# Side-chain swaps in a nanobody against a phosphohistidine phosphatase

The modelled nanobody covered a surface of leucine-rich loops, strands and nearby helical turns on its target, a phosphohistidine phosphatase from Gammaproteobacteria (possibly one domain of the protein). All structures and changes in binding were computed, and none was measured in the laboratory.

Target sequence: MKNLTLIRHAEAQPQQFFESDRDRGLTQRGLYQIEVIASQLKEKKCLPDYLLCSPAERTLQTAQLICKRLKINPKLINLNPILYSGDTEDIIKLISSLNLSLHTFIIGHNPTLSCLAQKLCPMTQSIILPTAGVISLYFDITNWDNLLTKHGRLLFFIEPGHE

Starting nanobody: QVQLQESGGGLVQAGGSLRLSCTASGRTDSINNMGWFRQAPGKEREFVATVSVNFPRTDYADSVKGRFTISRDNAKNTVYLQMNSLKPEDTAVYYCAALVSRWDDSGGGQLYWGQGTQVTVSS

Predicted complex (target, then binder):
């Protein structure tokens, strides 16, 4: 059995004139959103054994703060540029290579994360991840390279700011 | 870099037991998971067992569940595979594997492999 948890980065500052998109950091509201979702992840005992993160500043800050709250060594964050610039097919190939992992977190961006959830799990077709939104999926598979052979099941969806 | 060294393979009669060991060296503080795969002649490499480092969880392929036990010695950076009630179909080269994190943005997670150790189960 395999678990996949998709997390959209928290609210980020608007892009400044002199700043690349990749360098945008989180807002104060974004920091609060992370506190909310990290508390709920801890309550649900939703813990990764492998964490993939886009290298953008906003996703990295989101991942680091989640790790802090869940008491995960942040050195275990695995940065991958595919999560910043790739499509759903690229991300599926990446996940399929992680056969030792039992529960993978992915911290990334819309629309790609919402599209990925919708492709893997029909029950998520009406869900567009808000900032710091969390979709957690369960797959009745033993290997990640079988990811597309069965639809995932939605375990929960977290929206910060309403909890 | 992570290097993996297996030991403990050999020849055993059906119904017997073996214990495999795999010791990790190098950048072991970045290891997320350790585990075992096997490859029989003419077959694809297949998953056998895994153990998570951060939140110790184990899982097994259905074909070995109840017969094999994976364990980890954190102080020695070593994982063990206790293989009981061995069958001829367990005959394979067994590979230790480690899934590591990379902090830099050069690529995704890195899966490192040992050289493999032969397990032969005779009738």
């Amino acid at each position: 059995m395999k678990n996949l948890t998709l997390i959209r980065h928290a609210e980020a500052q608007p892009q400044q004139f002199f700043e690349s998109d990749r360098d945008r950091g989180l807002t104060q509201r974004g920091l609060y959103q992370i506190e909310v979702i990290a508390s709920q992840l801890k309550e649900k005992k939703c813990l990764p054994d492998y964490l993939l993160c886009s290298p953008a500043e906003r996703t990295l800050q989101t991942a680091q703060l989640i790790c802090k709250r869940l008491k995960i060594n942040p050195k275990l964050i695995n940065l991958n540029p595919i999560l910043y610039s790739g499509d759903t097919e690229d991300i599926i190939k990446l996940i399929s290579s992680l056969n030792l992992s039992l529960h993978t977190f992915i911290i990334g961006h819309n629309p790609t994360l919402s599209c990925l959830a919708q492709k893997l799990c029909p029950m998520t077709q009406s869900i567009i991840l808000p900032t710091a939104g969390v979709i957690s999926l369960y797959f009745d598979i033993t290997n990640w390279d079988n990811l597309l052979t069965k639809h995932g099941r939605l375990l929960f969806f977290i929206e910060p700011g309403h909890e | 870099q992570v290097q993996l060294q297996e030991s403990g393979g050999g020849l055993v009669q059906a119904g017997g037991s073996l214990r495999l060991s795999c010791t990790a060296s190098g950048r072991t503080d970045s290891i997320n998971n350790m585990g075992w795969f096997r490859q029989a002649p003419g077959k694809e490499r297949e998953f056998v067992a895994t153990v998570s480092v951060n939140f110790p969880r184990t899982d097994y392929a259905d074909s070995v569940k109840g017969r094999f036990t994976i364990s980890r010695d954190n102080a020695k950076n070593t994982v063990y595979l206790q293989m009981n009630s061995l069958k001829p179909e367990d005959t394979a080269v067994y590979y230790c594997a480690a899934l590591v994190s990379r902090w830099d943005d050069s690529g995704g997670g890195q899966l490192y492999w040992g050289q493999g150790t032969q397990v032969t189960v005779s009738s």

Residues were numbered sequentially along each chain, without an antibody numbering scheme. At the start, binder N33, F37, F47, L99 and L111 gathered around target L100. CDR2 lay against target D49 and L102, CDR3 ran along target L76 to L79, and binder D29 formed a salt bridge with target K75. Each mutant carried swaps in the binder and was compared with its parent, the best design up to that point.

(1) G107→S added a side chain to a CDR3 glycine that grazed target L79, N80 and P81. The mutant was predicted to bind worse than the parent and was dropped. It could not be placed reliably on the target, so contacts offered no explanation. The loop may have needed a backbone shape that glycine adopts more easily.

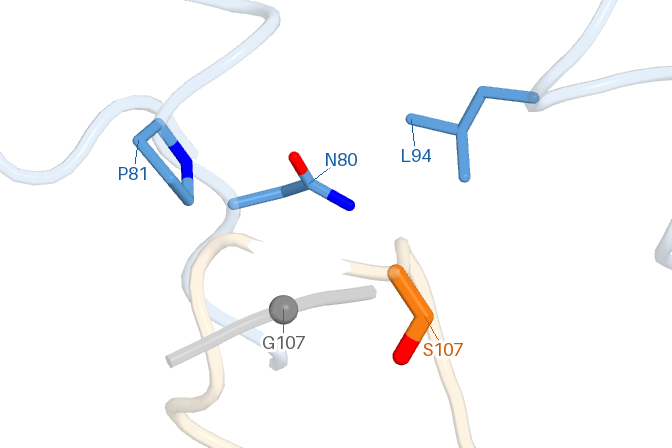
Binder swap G107→S on the parent's pose near target N80, P81 and L94, with the old residue gray, the new one orange and target residues blue. Throughout, dashed lines are the polar contacts of just the one model drawn; the description keeps to bonds found in a majority of the models.

(2) N32→S and D105→T were made together. In CDR1, N32 had hydrogen-bonded to the backbone of target D49 and rested on target Y50 and L76; in CDR3, D105 had formed a salt bridge with target R22. Predicted binding was better than the parent's, and both swaps were kept. S32 only brushed its former partners, while T105 lay against target P55. The two lost polar interactions were apparently dispensable, although neither swap could be credited alone.

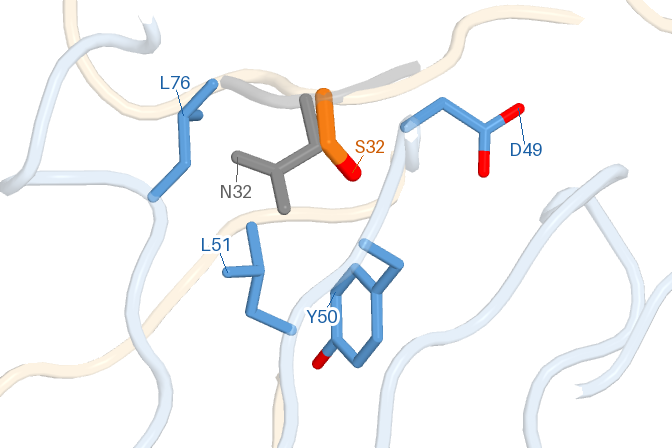
Binder swap N32→S beside target D49, Y50, L51 and L76.

(3) N33→K in CDR1 was combined with S52→N and R57→K in CDR2 and A98→P in CDR3. N33 and S52 had hydrogen-bonded to target D49, and N33 also to the backbone of target L100. R57 had bonded to target N3 and leaned on target L102, while A98 skimmed target L100. In the model, the swaps made the binder far less sticky, and they were discarded. No dependable arrangement emerged. Longer side chains may have disrupted the bonds around target D49, or proline may have distorted the base of CDR3.

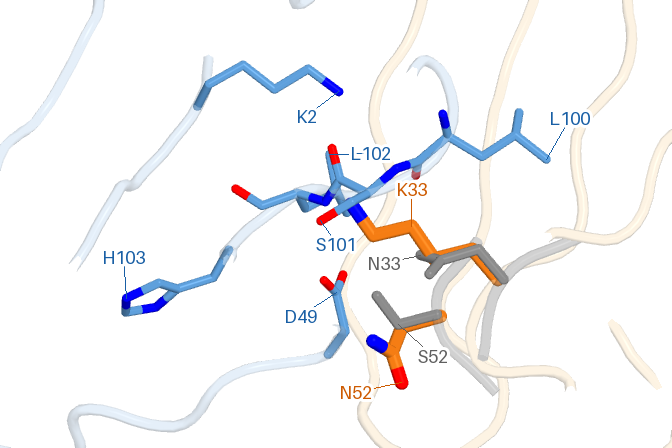
Binder swaps N33→K and S52→N on the parent's pose, near target D49, L100 and L102.

(4) N54→R lengthened a CDR2 residue in faint contact with target L76. The computed strength of binding shrank sharply, and the parent was retained. The mutant's position on the target was uncertain. A long, charged side chain may have been a poor match for the neighboring leucine.

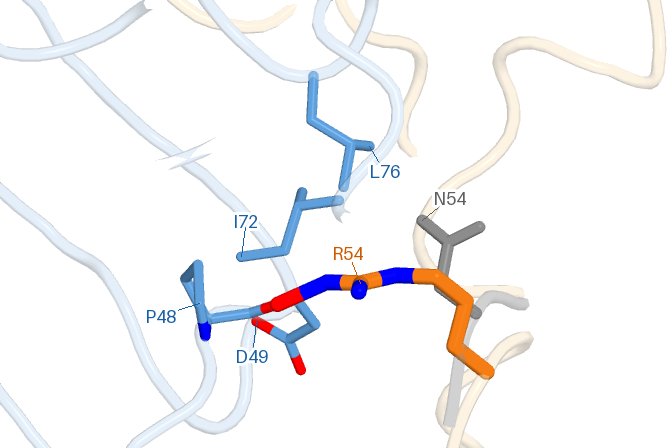
Binder swap N54→R with target P48, D49, I72 and L76.

(5) S30→L, T50→V, A97→M and A98→W spanned all three CDRs. S30 had grazed target K75 and L76, and both alanines had grazed target L100. T50 had hydrogen-bonded to the backbone of target L100 and contacted both that leucine and target L102. The mutant was predicted to be far worse than the parent and was set aside. Its contacts could not be established. Valine lacks threonine's bonding hydroxyl, and bulk at the base of CDR3 could also have crowded the site for target L100.

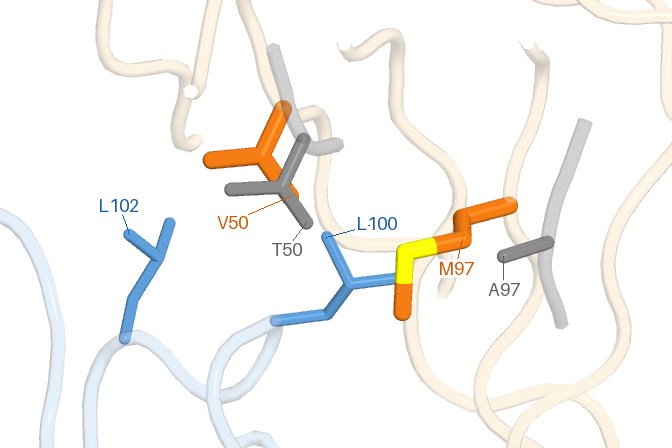
Binder swaps T50→V and A97→M near target L100 and L102.

(6) R102→T, W103→Y, D104→M and G108→P remodelled CDR3. The backbone of R102 had bonded to target N78 and L79, and W103 had lain on target P74 and K75. D104 had brushed target L79, and G108 target Y50, N78, N80 and L94. Modelled binding exceeded the parent's, and all four swaps were carried forward. T102 bonded to target N78 through both backbone and side chain, but lost the bond to target L79. Y103 kept the tryptophan's partners, M104 reached target L60, and P108 stayed peripheral. The new hydrogen bond, the nonpolar contact or a stiffer loop could each have contributed.

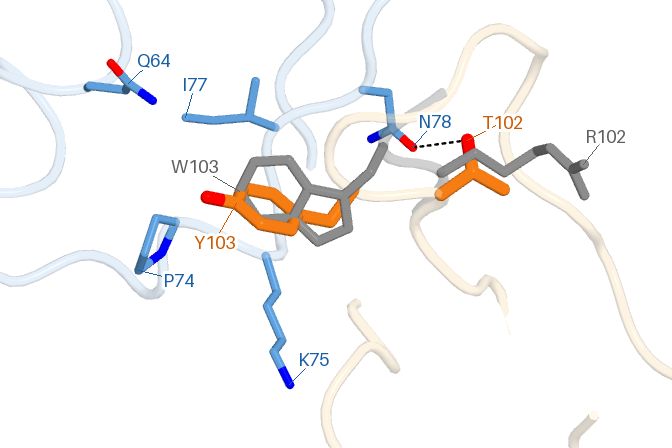
Binder swaps W103→Y and R102→T beside target P74, K75, I77 and N78.

(7) S52→R replaced a small CDR2 residue that sat against target D49. The swap left the modelled binder much less sticky and was rejected. No trustworthy bound structure was obtained. Although arginine can pair with aspartate, there was probably too little room for it here.

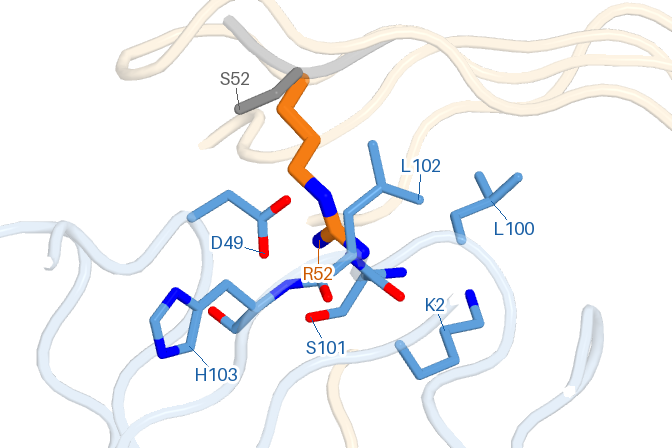
Binder swap S52→R on the parent's pose, among target K2, D49, L102 and H103.

(8) G35→W enlarged a CDR1 residue lying just within reach of target L100. Predicted binding strength fell steeply, and glycine was retained. The model did not settle on a binding position. The indole ring probably took up space needed by the target leucine, so a near-empty position was not necessarily a cavity to fill.

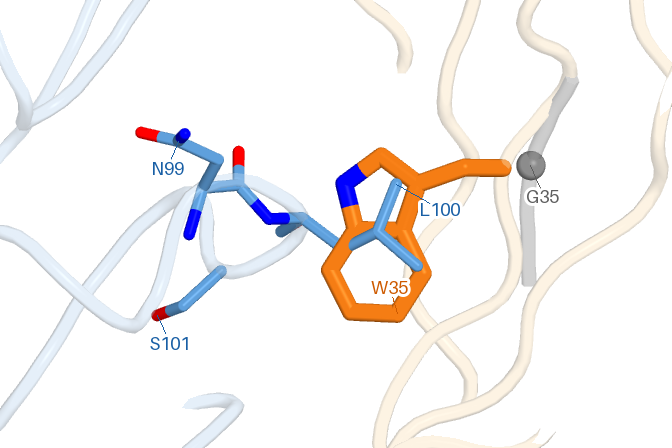
Binder swap G35→W on the parent's pose, near target N99, L100 and S101.

(9) S101→W altered a CDR3 serine resting on target L76. Relative to the parent, the mutant was computed to bind far worse and was dropped. Its placement was unreliable. Tryptophan could suit a leucine neighbor chemically, so its size was the likelier problem.

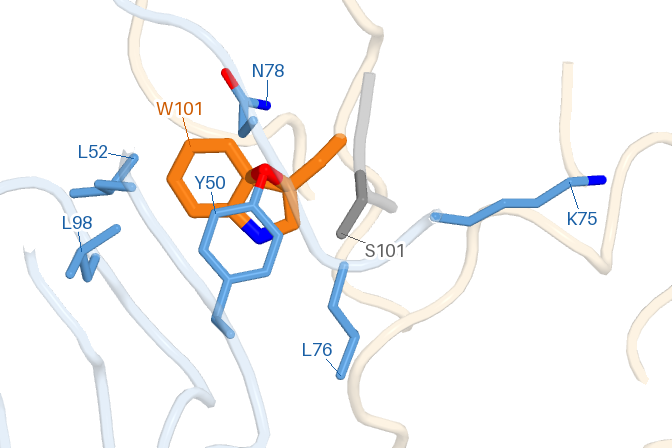
Binder swap S101→W with target Y50, L76, N78 and L98.

(10) N33→W, D59→Q, A97→W and Y103→W were introduced together. N33 had bonded to target D49 and the backbone of target L100, and D59, in CDR2, to the backbone of target M1. A97 had skimmed target L100, and Y103 had contacted target P74 and K75. Expected binding was far poorer than the parent's, and none of the swaps was kept. No credible complex resulted. Earlier parents had accommodated tryptophan at binder position 103, so crowding around target L100 and the loss of binder N33's bonds were more plausible causes.

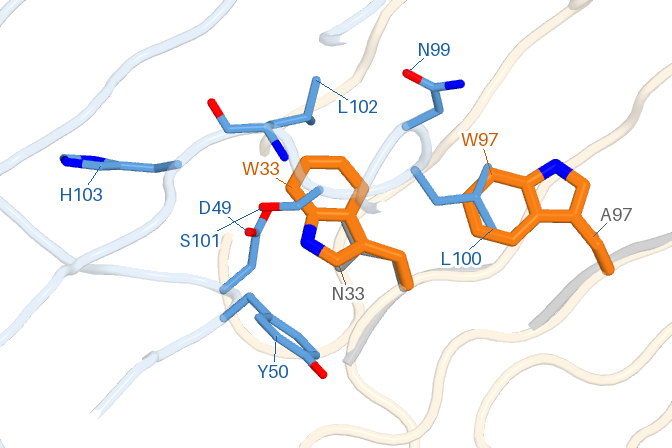
Binder swaps N33→W and A97→W on the parent's pose, near target D49, Y50, L100 and L102.

(11) S106→T added a methyl group to a CDR3 residue that lightly touched target L79 and P81. The swap made the modelled binder about as sticky as before, and the parent stayed. T106 had no consistent target contact, and binder Y103 lost its contact with target P74. This serine probably contributed little to the interface.

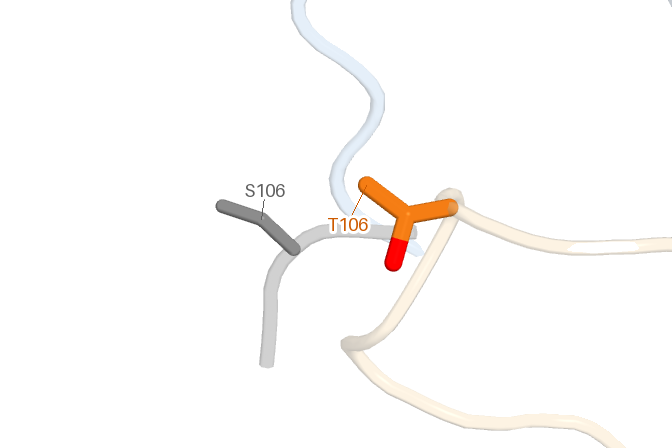
Binder swap S106→T, with the parent laid onto the mutant's pose and no target residue close enough to draw.

(12) T50→I was paired with Y103→R. T50 had bonded to the backbone of target L100 and touched target L102, while Y103 had rested on target P74 and K75. Computed binding strength dropped greatly, and both swaps were discarded. The new contacts were unresolved. Like valine in mutant 5, isoleucine removed the hydroxyl at binder position 50, which suggested that its hydrogen bond mattered, although neither mutant isolated that change.

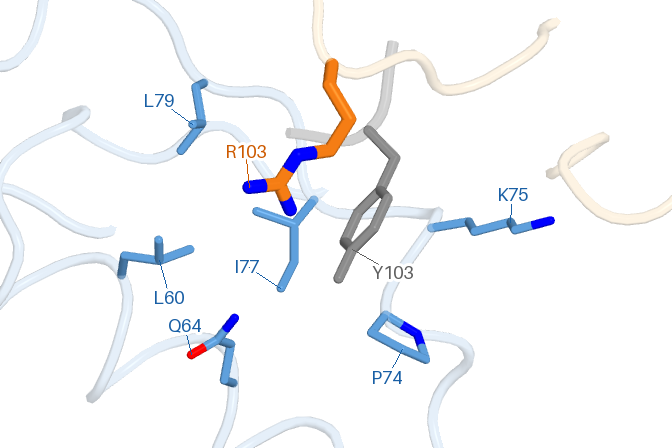
Binder swap Y103→R near target L60, Q64, P74 and K75.

(13) S32→Y put an aromatic ring where serine had brushed target D49, Y50 and L76. The mutant was predicted to be much worse than the parent and was not kept. It found no well-defined position on the target. This part of CDR1 may have lain too close to the surface to admit a ring.

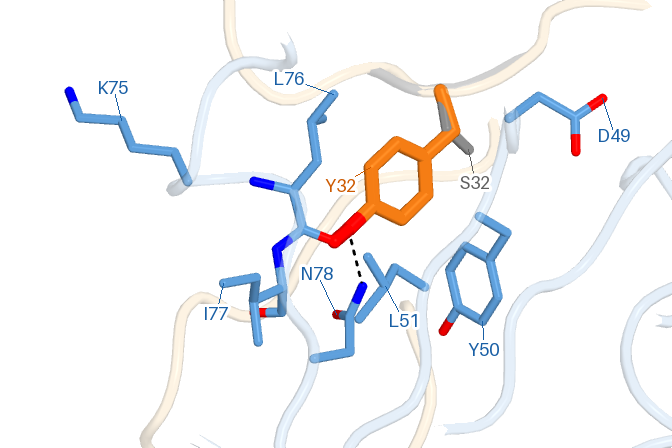
Binder swap S32→Y beside target D49, Y50, K75 and L76.

(14) F55→Y was combined with T102→E. In CDR2, F55 had lain against target L47 and P48, while T102 had bonded to target N78 through backbone and side chain. Predicted binding surpassed the parent's, and both swaps were adopted. Y55 preserved the ring's contacts and added a hydrogen bond to the backbone of target L47. E102 kept only its backbone bond, and the backbones of binder T105 and G107 gained bonds to target L79 and N80, respectively. The gain could have come from the new hydroxyl, a better-seated CDR3, or both.

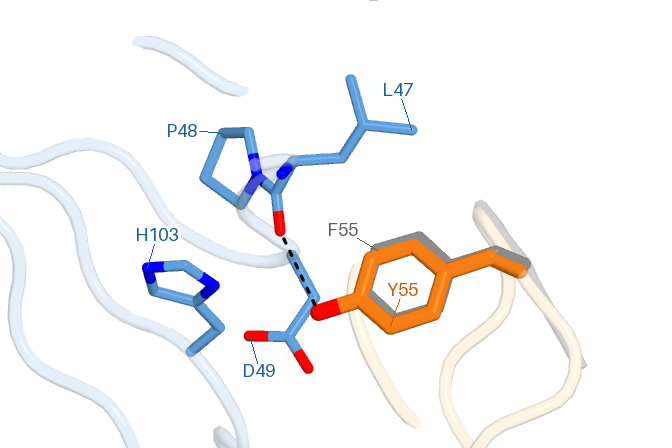
Binder swap F55→Y with target L47, P48, D49 and H103.

(15) S101→A removed the hydroxyl from a serine that contacted target Y50 and L76 and bonded to that leucine's backbone. In the model, the swap made the binder less sticky, and the parent was retained. A101 touched only target L76. In this parent, alanine apparently gained nothing to offset the lost hydrogen bond and tyrosine contact.

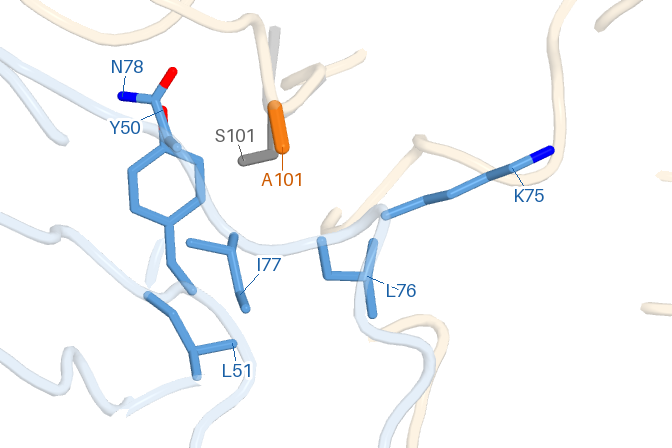
Binder swap S101→A near target Y50, L76, I77 and N78.

(16) G109→P replaced a CDR3 glycine that skimmed target Y50, S97 and L98. The predicted strength of binding grew, and the mutant became the parent. P109 nestled against target Y50 and L98. Binder F47 also gained a contact with target T142, and binder S101 a hydrogen bond to target N78. Proline probably covered a nonpolar patch while restraining the loop.

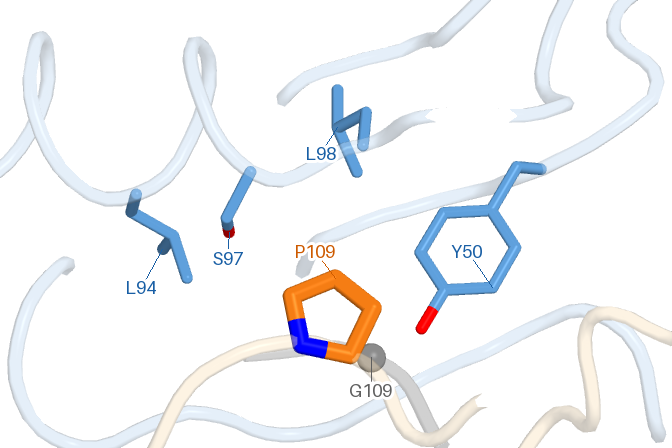
Binder swap G109→P beside target Y50, L94, S97 and L98.

(17) S32→W was made with T58→I. S32 had grazed target D49, Y50 and L76, and T58, in CDR2, had grazed target L102. Against the parent, the mutant was computed to be far worse and was rejected. W32 pressed on target D49 and L76, while I58 remained marginal. Binder D29 lost its backbone bond to target N73 and its packing against target K75, and binder F47 lost target T142. Together with mutant 13, this suggested that bulk at binder position 32 displaced more useful contacts, although I58 could have contributed.

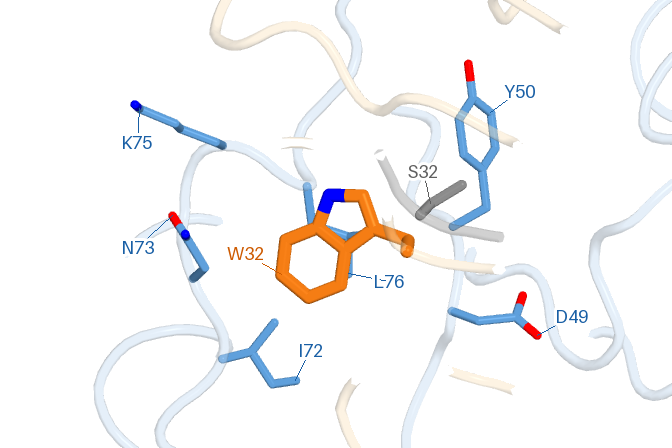
Binder swap S32→W among target D49, N73, K75 and L76.

(18) S101→A was made again, now in the parent carrying P109, where the serine touched target L76 and bonded to target N78. Modelled binding was better than the parent's, and the swap was kept. A101 lay against both target Y50 and L76, and binder T105 gained hydrogen bonds to target N78 and N80. Only G109→P distinguished this mutant from mutant 15. The proline may have positioned CDR3 so that alanine fitted the nonpolar surface while T105 took over the bond to target N78.

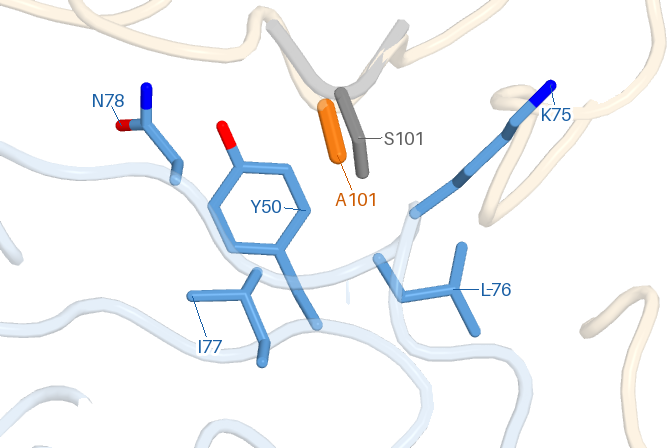
Binder swap S101→A with target Y50, K75, L76 and N78.

Mutant 18 was the best design overall and was predicted to bind far better than the starting nanobody, with a confidently modelled interface. It differed from the start by N32→S, F55→Y, S101→A, R102→E, W103→Y, D104→M, D105→T, G108→P and G109→P.

Final nanobody: QVQLQESGGGLVQAGGSLRLSCTASGRTDSISNMGWFRQAPGKEREFVATVSVNYPRTDYADSVKGRFTISRDNAKNTVYLQMNSLKPEDTAVYYCAALVAEYMTSGPPQLYWGQGTQVTVSS

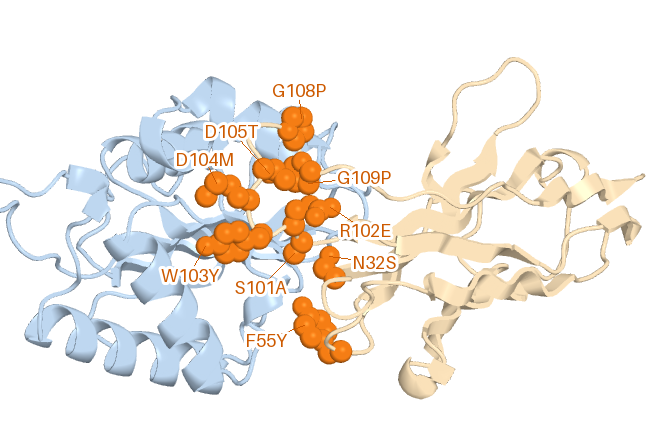
The whole final complex, with the target pale blue, the binder pale orange and side chains that differ from the start as orange spheres.

Overall, the predictions favored a binder that enclosed target L100 with nonpolar side chains (F37, F47, L99 and L111) and bonded to its backbone with compact polar ones (N33 and T50). Around this center, binder N33 and a small S52 met target D49, Y55 offered a ring and a hydroxyl to target L47, R57 and D59 reached target L102 and the N-terminus, and D29 paired with target K75. Several of these roles were inferred from contacts alone.

In CDR3, the predictions favored hydrogen bonds along target N78 to N80, supplied by the backbones of binder E102, Y103, T105 and G107 and by the hydroxyl of T105. They also favored nonpolar contact with target L79 from binder Y103 and M104, and with target Y50, L94 and L98 from binder P109. Binder position 101 needed to be small, with alanine preferred to serine only once P109 was present.

The predictions disfavored aromatic bulk at binder positions 32, 35 and 101, arginine at 52 or 54, and serine in place of G107. Replacing binder N33 or T50, or enlarging A97 or A98, also appeared risky, although these changes were seen only in combination with others.